User: The target is a DUF4440 domain-containing protein from Actinomycetes.

Target sequence: MTGKDAMDLVDAERHLHAAQRCGDLDALDALLHPRVVGAGPDGALFTKADDLDTYRSGSLRILRLEEEAVTVRDEGKTGVTDLIATVEAIHDGTETVARLRYTRLWVHQDSRWRVIAATYAPR

Starting minibinder: DILKYLKLFKKNMEQMEKESEEDLKVYKQMLSILKKWAEEEESSGSESEEEIEEAFELLDEIEEIFEELRRRRRRRR

Predicted complex (target, then binder):
């Protein structure tokens, strides 16, 4: 079934990265499952709408995102990605730089990868 | 399907060998999400009893892997 996807999971991570850096709401909407759940370092959960709202409102603006240790495990219909990234951003008017560890669970549906769960924490 | 994600996450954790305490934090956060998801499936009645039992068995196995990684870190010198 070699012709079923237009994008592998590595490319999906790259597209998510680019969408986040550009604040591309249409791309983010396409890469996030409607029921996605995320958790940040304090354990607080956030939804797809919460995530999109940070970009839509301008409260989060990513200036630089550099990935360094990307690991991908693709199981065909599901996948997991792990990475370390240095993120420079303006958040609520404050410029920050952080080195973060991310892990994401992905689902492959309708010939595309979508994030279904995500976590991050300082590294 | 919660079982697919639990099996995938378990397999991913079984491959971990040299994770720092900081690295383990993201996996603990993900485990919390998966636990909440399994509880929601149980409450909804959308899955069979057998599937729910398997999900919680997988969650227990994943938690043991996590604890073993922590024990190995404490013993390495």

All structures and binding changes here come from computational prediction rather than lab measurement.

Is the variant with D to E at position 23 a weaker or stronger partner for the target?

Model: Much weaker, the prediction suggests. The binder's D23 forms salt bridges with target R101 and R123, but the variant cannot be placed reliably on the target. Glutamate keeps the charge, so its extra length may fit poorly in this setting.

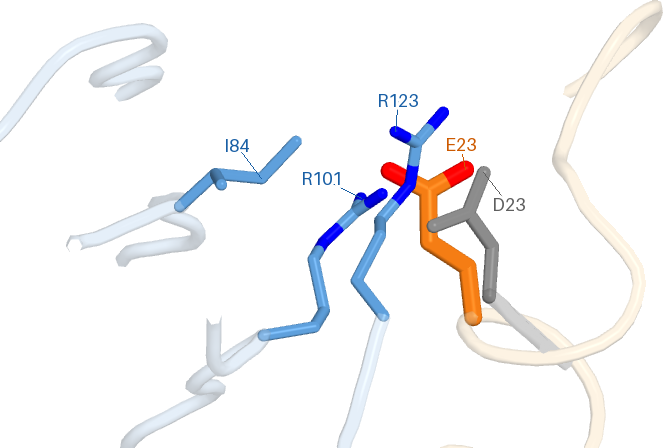
D to E at position 23, overlaid on the earlier pose, with the old side chain gray, the new one orange, and target I84, R101 and R123 blue. Each close-up shows one of several predicted models, with close polar atoms joined by dashes; a bond that most other predictions lack is treated as absent in the text.

User: Do Q to H at position 29 and M to W at position 30 together improve or spoil binding?

Model: They are predicted to spoil it badly. The binder's Q29 hydrogen bonds to the backbone of target A39 and Y120, while its M30 lies against strand residues including target T103, L105 and T119. No dependable pose emerges for the variant. The rings may crowd this surface, though neither can be blamed alone.

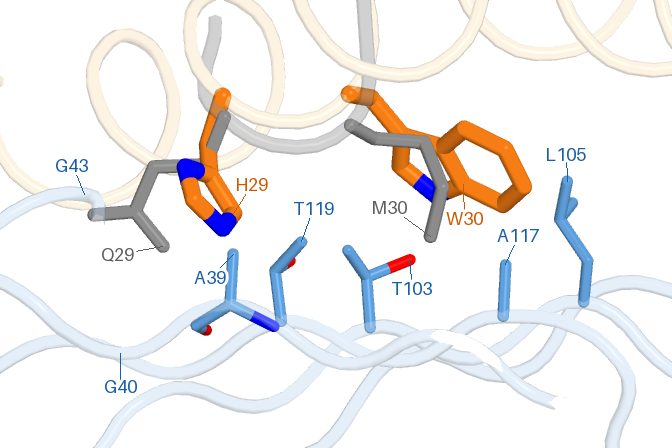
Q to H at position 29 and M to W at position 30, overlaid on the earlier pose near target A39, T103, L105 and T119.

User: Does K to P at position 11 enhance affinity over the baseline?

Model: No, predicted affinity is diminished. K11, in the binder's first helix, forms a salt bridge with target E75 while sitting near the like-charged R73. The variant's placement is uncertain, but proline removes the charge and probably disturbs the helix.

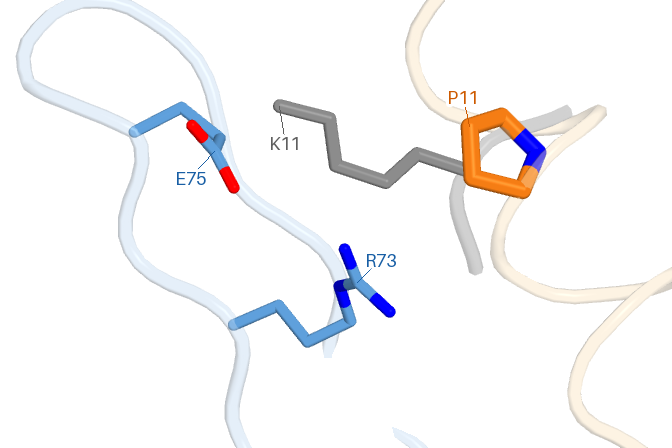
K to P at position 11, with target R73 and E75.

User: Does Q to R at position 29 make a weaker or stronger partner?

Model: A far weaker one, as modelled, with no convincing bound arrangement. Arginine is longer than glutamine and charged, so it may be unable to reproduce the amide's hydrogen bonds to the target backbone at A39 and Y120.

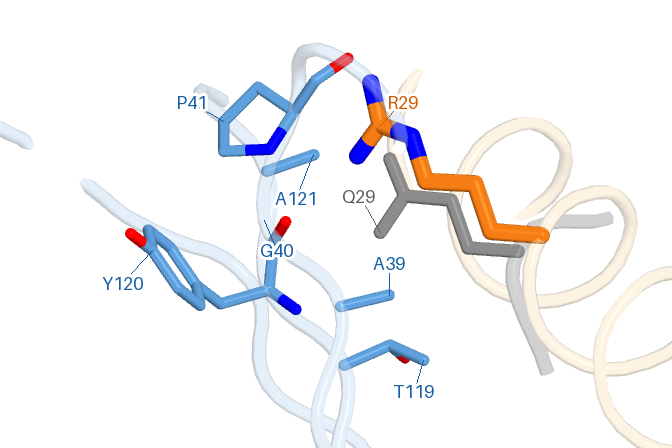
Q to R at position 29, overlaid on the earlier pose near target A39, G40, T119 and Y120.

User: Do E to D at position 19 and V to L at position 26 tend to improve or spoil binding?

Model: They are expected to spoil it. The binder's loop residue E19 pairs with target R101, and its V26 nestles against target R101, T103, Y120 and A121. The variant has no trustworthy pose. A shorter acid might not reach, or leucine might be too large, but these effects are not separated.

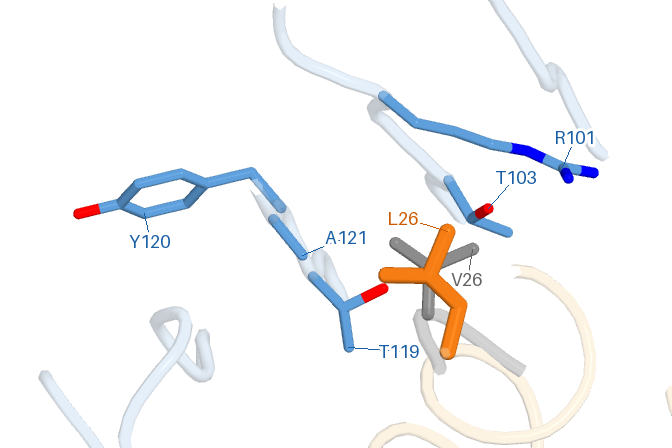
V to L at position 26, with target R101, T103, Y120 and A121.

User: Does Q to V at position 29 give enhanced affinity?

Model: No, computed affinity is greatly diminished, and the binder's position becomes uncertain. Valine's side chain cannot hydrogen bond to the target backbone as glutamine's does, and its branching is less suited to a helix. Either could contribute.

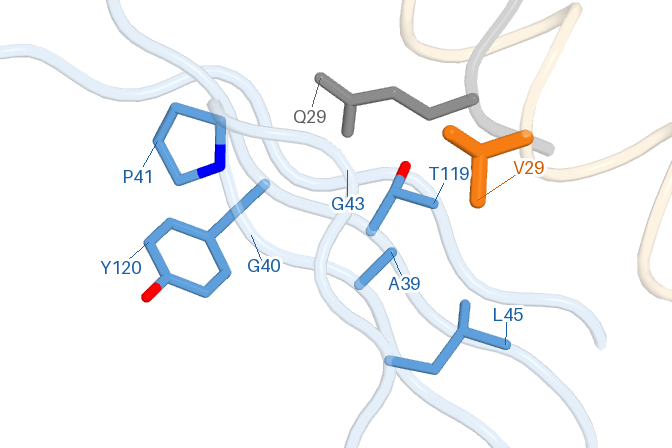
Q to V at position 29, with target A39, G40, T119 and Y120.

User: Is the variant with K to E at position 25 weaker or stronger?

Model: Weaker, it appears from the prediction. The binder's K25 rests against target P41 and A121, whereas the variant lacks a reliable pose. The lysine has no salt bridge to the target, so these contacts do not readily explain the cost of reversing its charge.

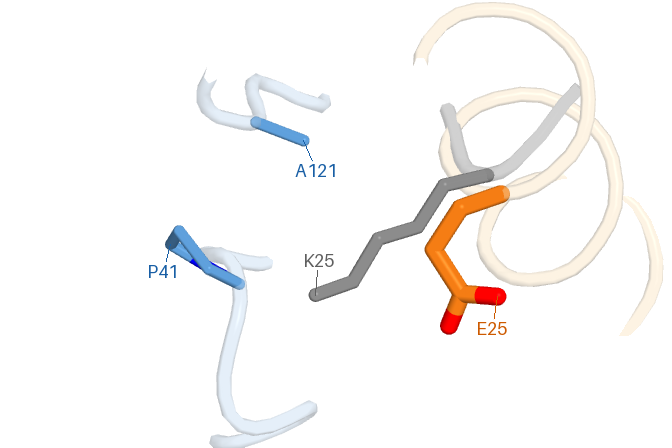
K to E at position 25, overlaid on the earlier pose near target P41 and A121.

User: Does Y to L at position 5 improve or spoil binding?

Model: It improves predicted binding, and this variant becomes the baseline. In the binder's first helix, Y5 touches target T78, L105 and I116. Leucine keeps T78 and I116 and trades L105 for V107, suggesting that a smaller aliphatic group suits this largely nonpolar patch. Elsewhere, binder Q29 gains a hydrogen bond to the backbone of target P41.

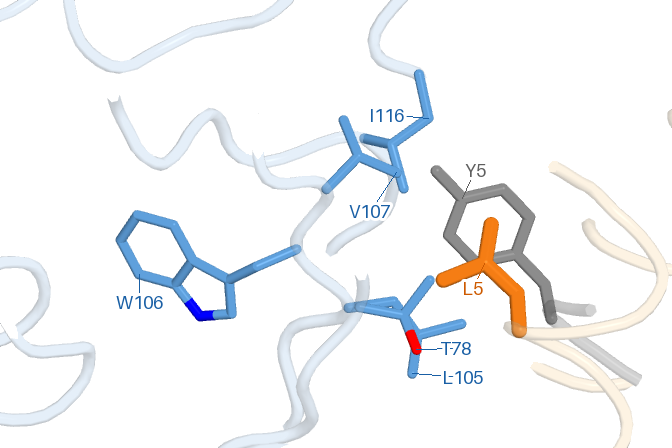
Y to L at position 5, with target T78, L105, V107 and I116.

User: Do L to F at position 5 and E to M at position 22 enhance affinity over that baseline?

Model: No, modelled affinity is sharply diminished. Binder L5 sits against target T78, V107 and I116, and binder E22 against target P122, but the variant finds no clear placement. An aromatic ring may again suit position 5 less well, although the methionine could also be responsible.

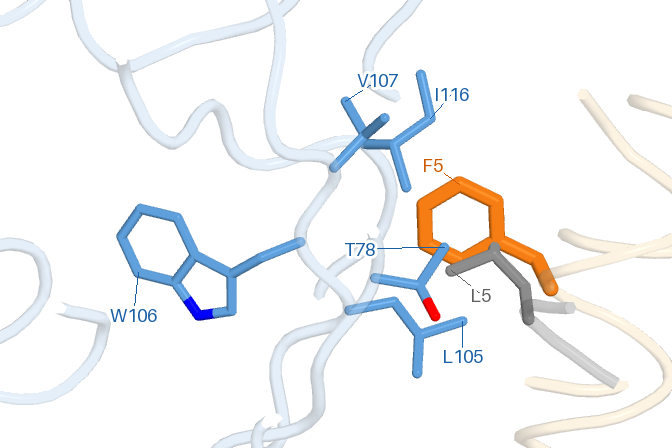
L to F at position 5, with target T78, V107 and I116.

User: With D to E at position 23 and V to Q at position 26, is the binder a weaker or stronger partner?

Model: Much weaker, by prediction. In the baseline, D23 pairs with target R101 and R123, and V26 lies against target T119, Y120 and A121. The variant's contacts cannot be read with confidence. Both mutations lengthen side chains on the same face of the second helix, which may crowd the interface.

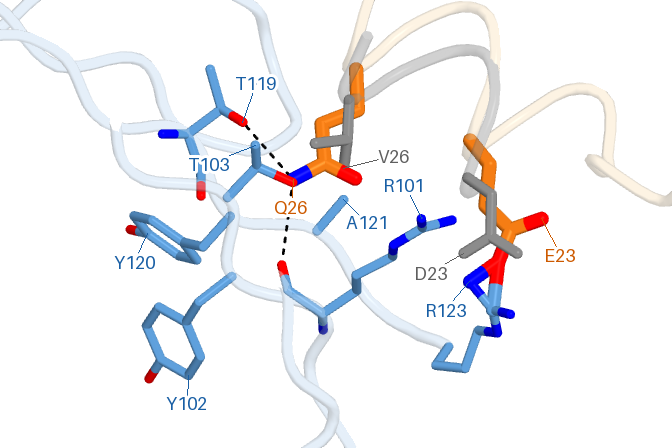
D to E at position 23 and V to Q at position 26, with target R101, T119, A121 and R123.

User: Do D to E at position 23 and V to S at position 26 improve or spoil binding?

Model: They are predicted to improve it, and both join the baseline. Binder E23 keeps the salt bridge to target R123 and touches R101 and A121, while the small S26 rests against target T119. Binder S20 gains a hydrogen bond to the backbone of target P122, though binder K11 and K25 lose their links to target E75 and P41, respectively.

This variant differs from the previous one only at position 26, so serine is clearly favored over glutamine beside E23. Perhaps a small residue leaves room for the helix to accommodate the longer acid, which fares poorly alongside valine too.

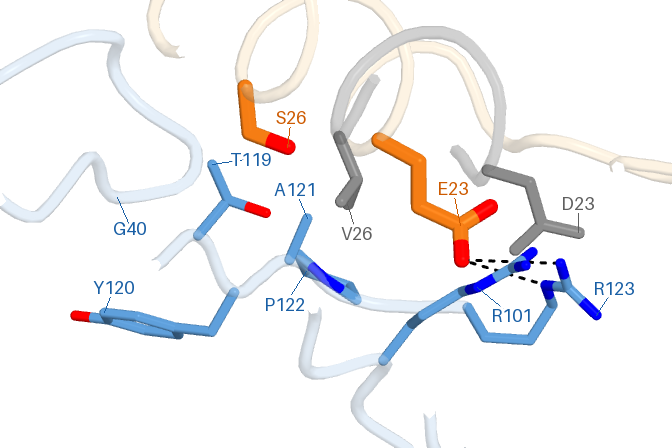
D to E at position 23 and V to S at position 26, with target R101, T119, P122 and R123.

User: Does L to Q at position 8 enhance affinity over the baseline?

Model: No, expected affinity falls steeply. Binder L8 covers target R73, E75, T78, G79 and V80, and with glutamine there is no credible pose. Despite the charged neighbors, this site seems to need a hydrophobic side chain lying across the strand.

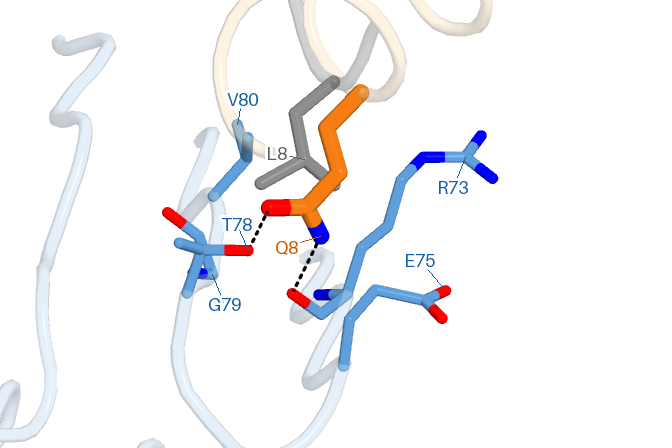
L to Q at position 8, with target R73, E75, T78, G79 and V80.

User: Is the variant with Y to Q at position 27 a weaker or stronger partner?

Model: Stronger, according to the prediction, so the mutation is kept. Binder Y27 hydrogen bonds to target R101, whereas Q27 bonds to target T103. Target R101 now forms a salt bridge with binder E23 and contacts binder E19, so removing the ring may free the arginine to meet these acids. Binder K11 also regains its salt bridge with target E75.

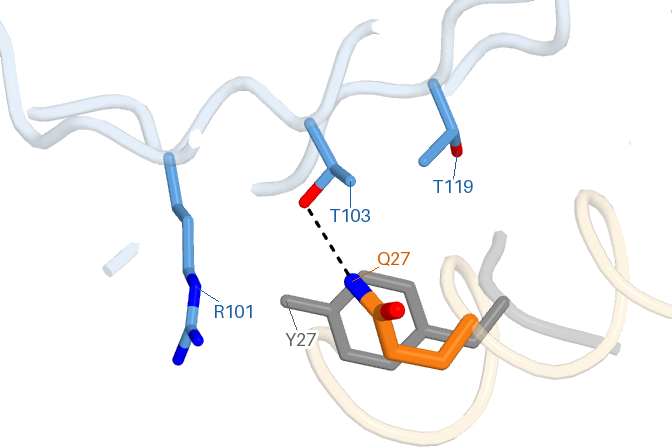
Y to Q at position 27, with target R101, T103 and T119.

User: Do L to R at position 5 and E to D at position 22 improve or spoil binding?

Model: They spoil computed binding severely. Binder L5 sits against target T78 and I116, and binder E22 against target P122, but their replacements only graze those sites. The salt bridge from binder K11 to target E75 also disappears. A charge at the nonpolar patch and a shorter reach at position 22 could both play a part.

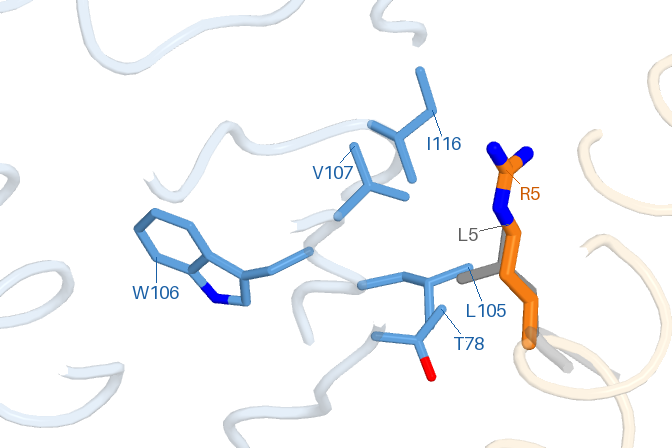
L to R at position 5, with target T78, V107 and I116.

User: Do L to I at position 8 and Q to N at position 29 give enhanced affinity?

Model: Yes, predicted affinity is enhanced, and both mutations are carried forward. Binder I8 keeps leucine's contacts with target R73, T78, G79 and V80 and adds E75. Binder Q29, in this baseline, merely leans on target A39 and G43, while N29 hydrogen bonds to the backbone of target G40. Binder F9 also meets target L105, and binder S26 gains a hydrogen bond to target T119. Both mutations preserve chemistry while altering shape, which may refine the fit, but neither can take sole credit.

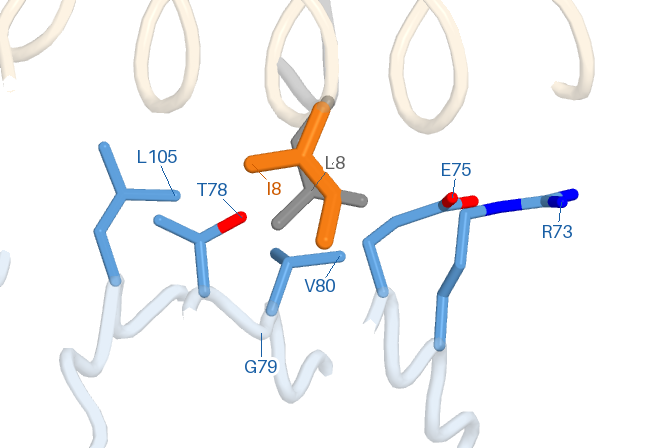
L to I at position 8, with target R73, E75, T78 and V80.

User: Do K to R at position 11 and M to Q at position 30 make a weaker or stronger partner?

Model: Far weaker, as modelled, so the baseline stands. Binder K11 pairs with target E75, and binder M30 spreads over target T103, L105, A117, A118 and T119. The variant has no well-defined pose. Putting a polar amide on that surface is a plausible cause, although the arginine's effect is not isolated.

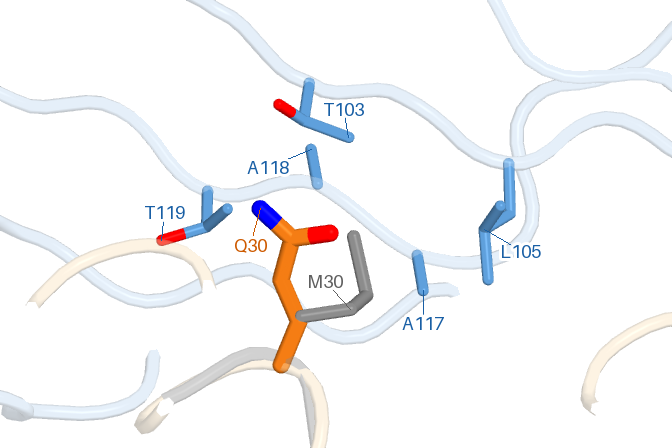
M to Q at position 30, overlaid on the earlier pose near target T103, L105, A117 and T119.

User: Which design is best overall, and what does this target want from a binder?

Model: The best carries L5, I8, E23, S26, Q27 and N29, and is predicted to bind far better than the starting design, with a confidently modelled interface.

Final sequence: DILKLLKIFKKNMEQMEKESEEELKSQKNMLSILKKWAEEEESSGSESEEEIEEAFELLDEIEEIFEELRRRRRRRR

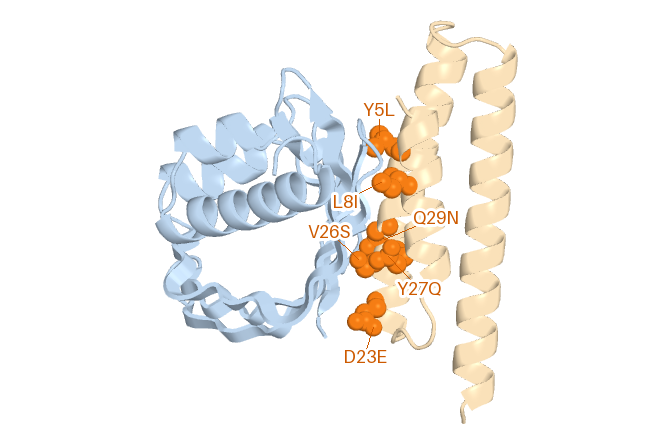
The whole final complex, with the target pale blue, the binder pale orange, and side chains that differ from the start as orange spheres.

The predictions favor helices that lay hydrophobic side chains across the target's strands. On the first helix, that means leucine at position 5 against target T78 and I116, and an aliphatic residue at position 8 over target G79 and V80. On the second, M30 covers the surface around target L105 and A117, supported by binder I33, L34 and W37, whose roles are untested.

Around this core, they favor acids at positions 19 and 23 facing the target's R101 and R123 patch, and lysine at position 11 near target E75. Modestly sized polar residues supply hydrogen bonds: S26 to target T119, Q27 to target T103, and N29 to the backbone of target G40. E23 is favored only in combination with S26, so the two are best kept together.

The predictions disfavor proline at position 11, glutamate at 25, glutamine at 8, and arginine or valine at 29, and they prefer smaller residues to tyrosine at 5 and 27. Paired mutations also caution, less conclusively, against phenylalanine or arginine at position 5, larger side chains at 26, and replacing M30 with something bulky or polar.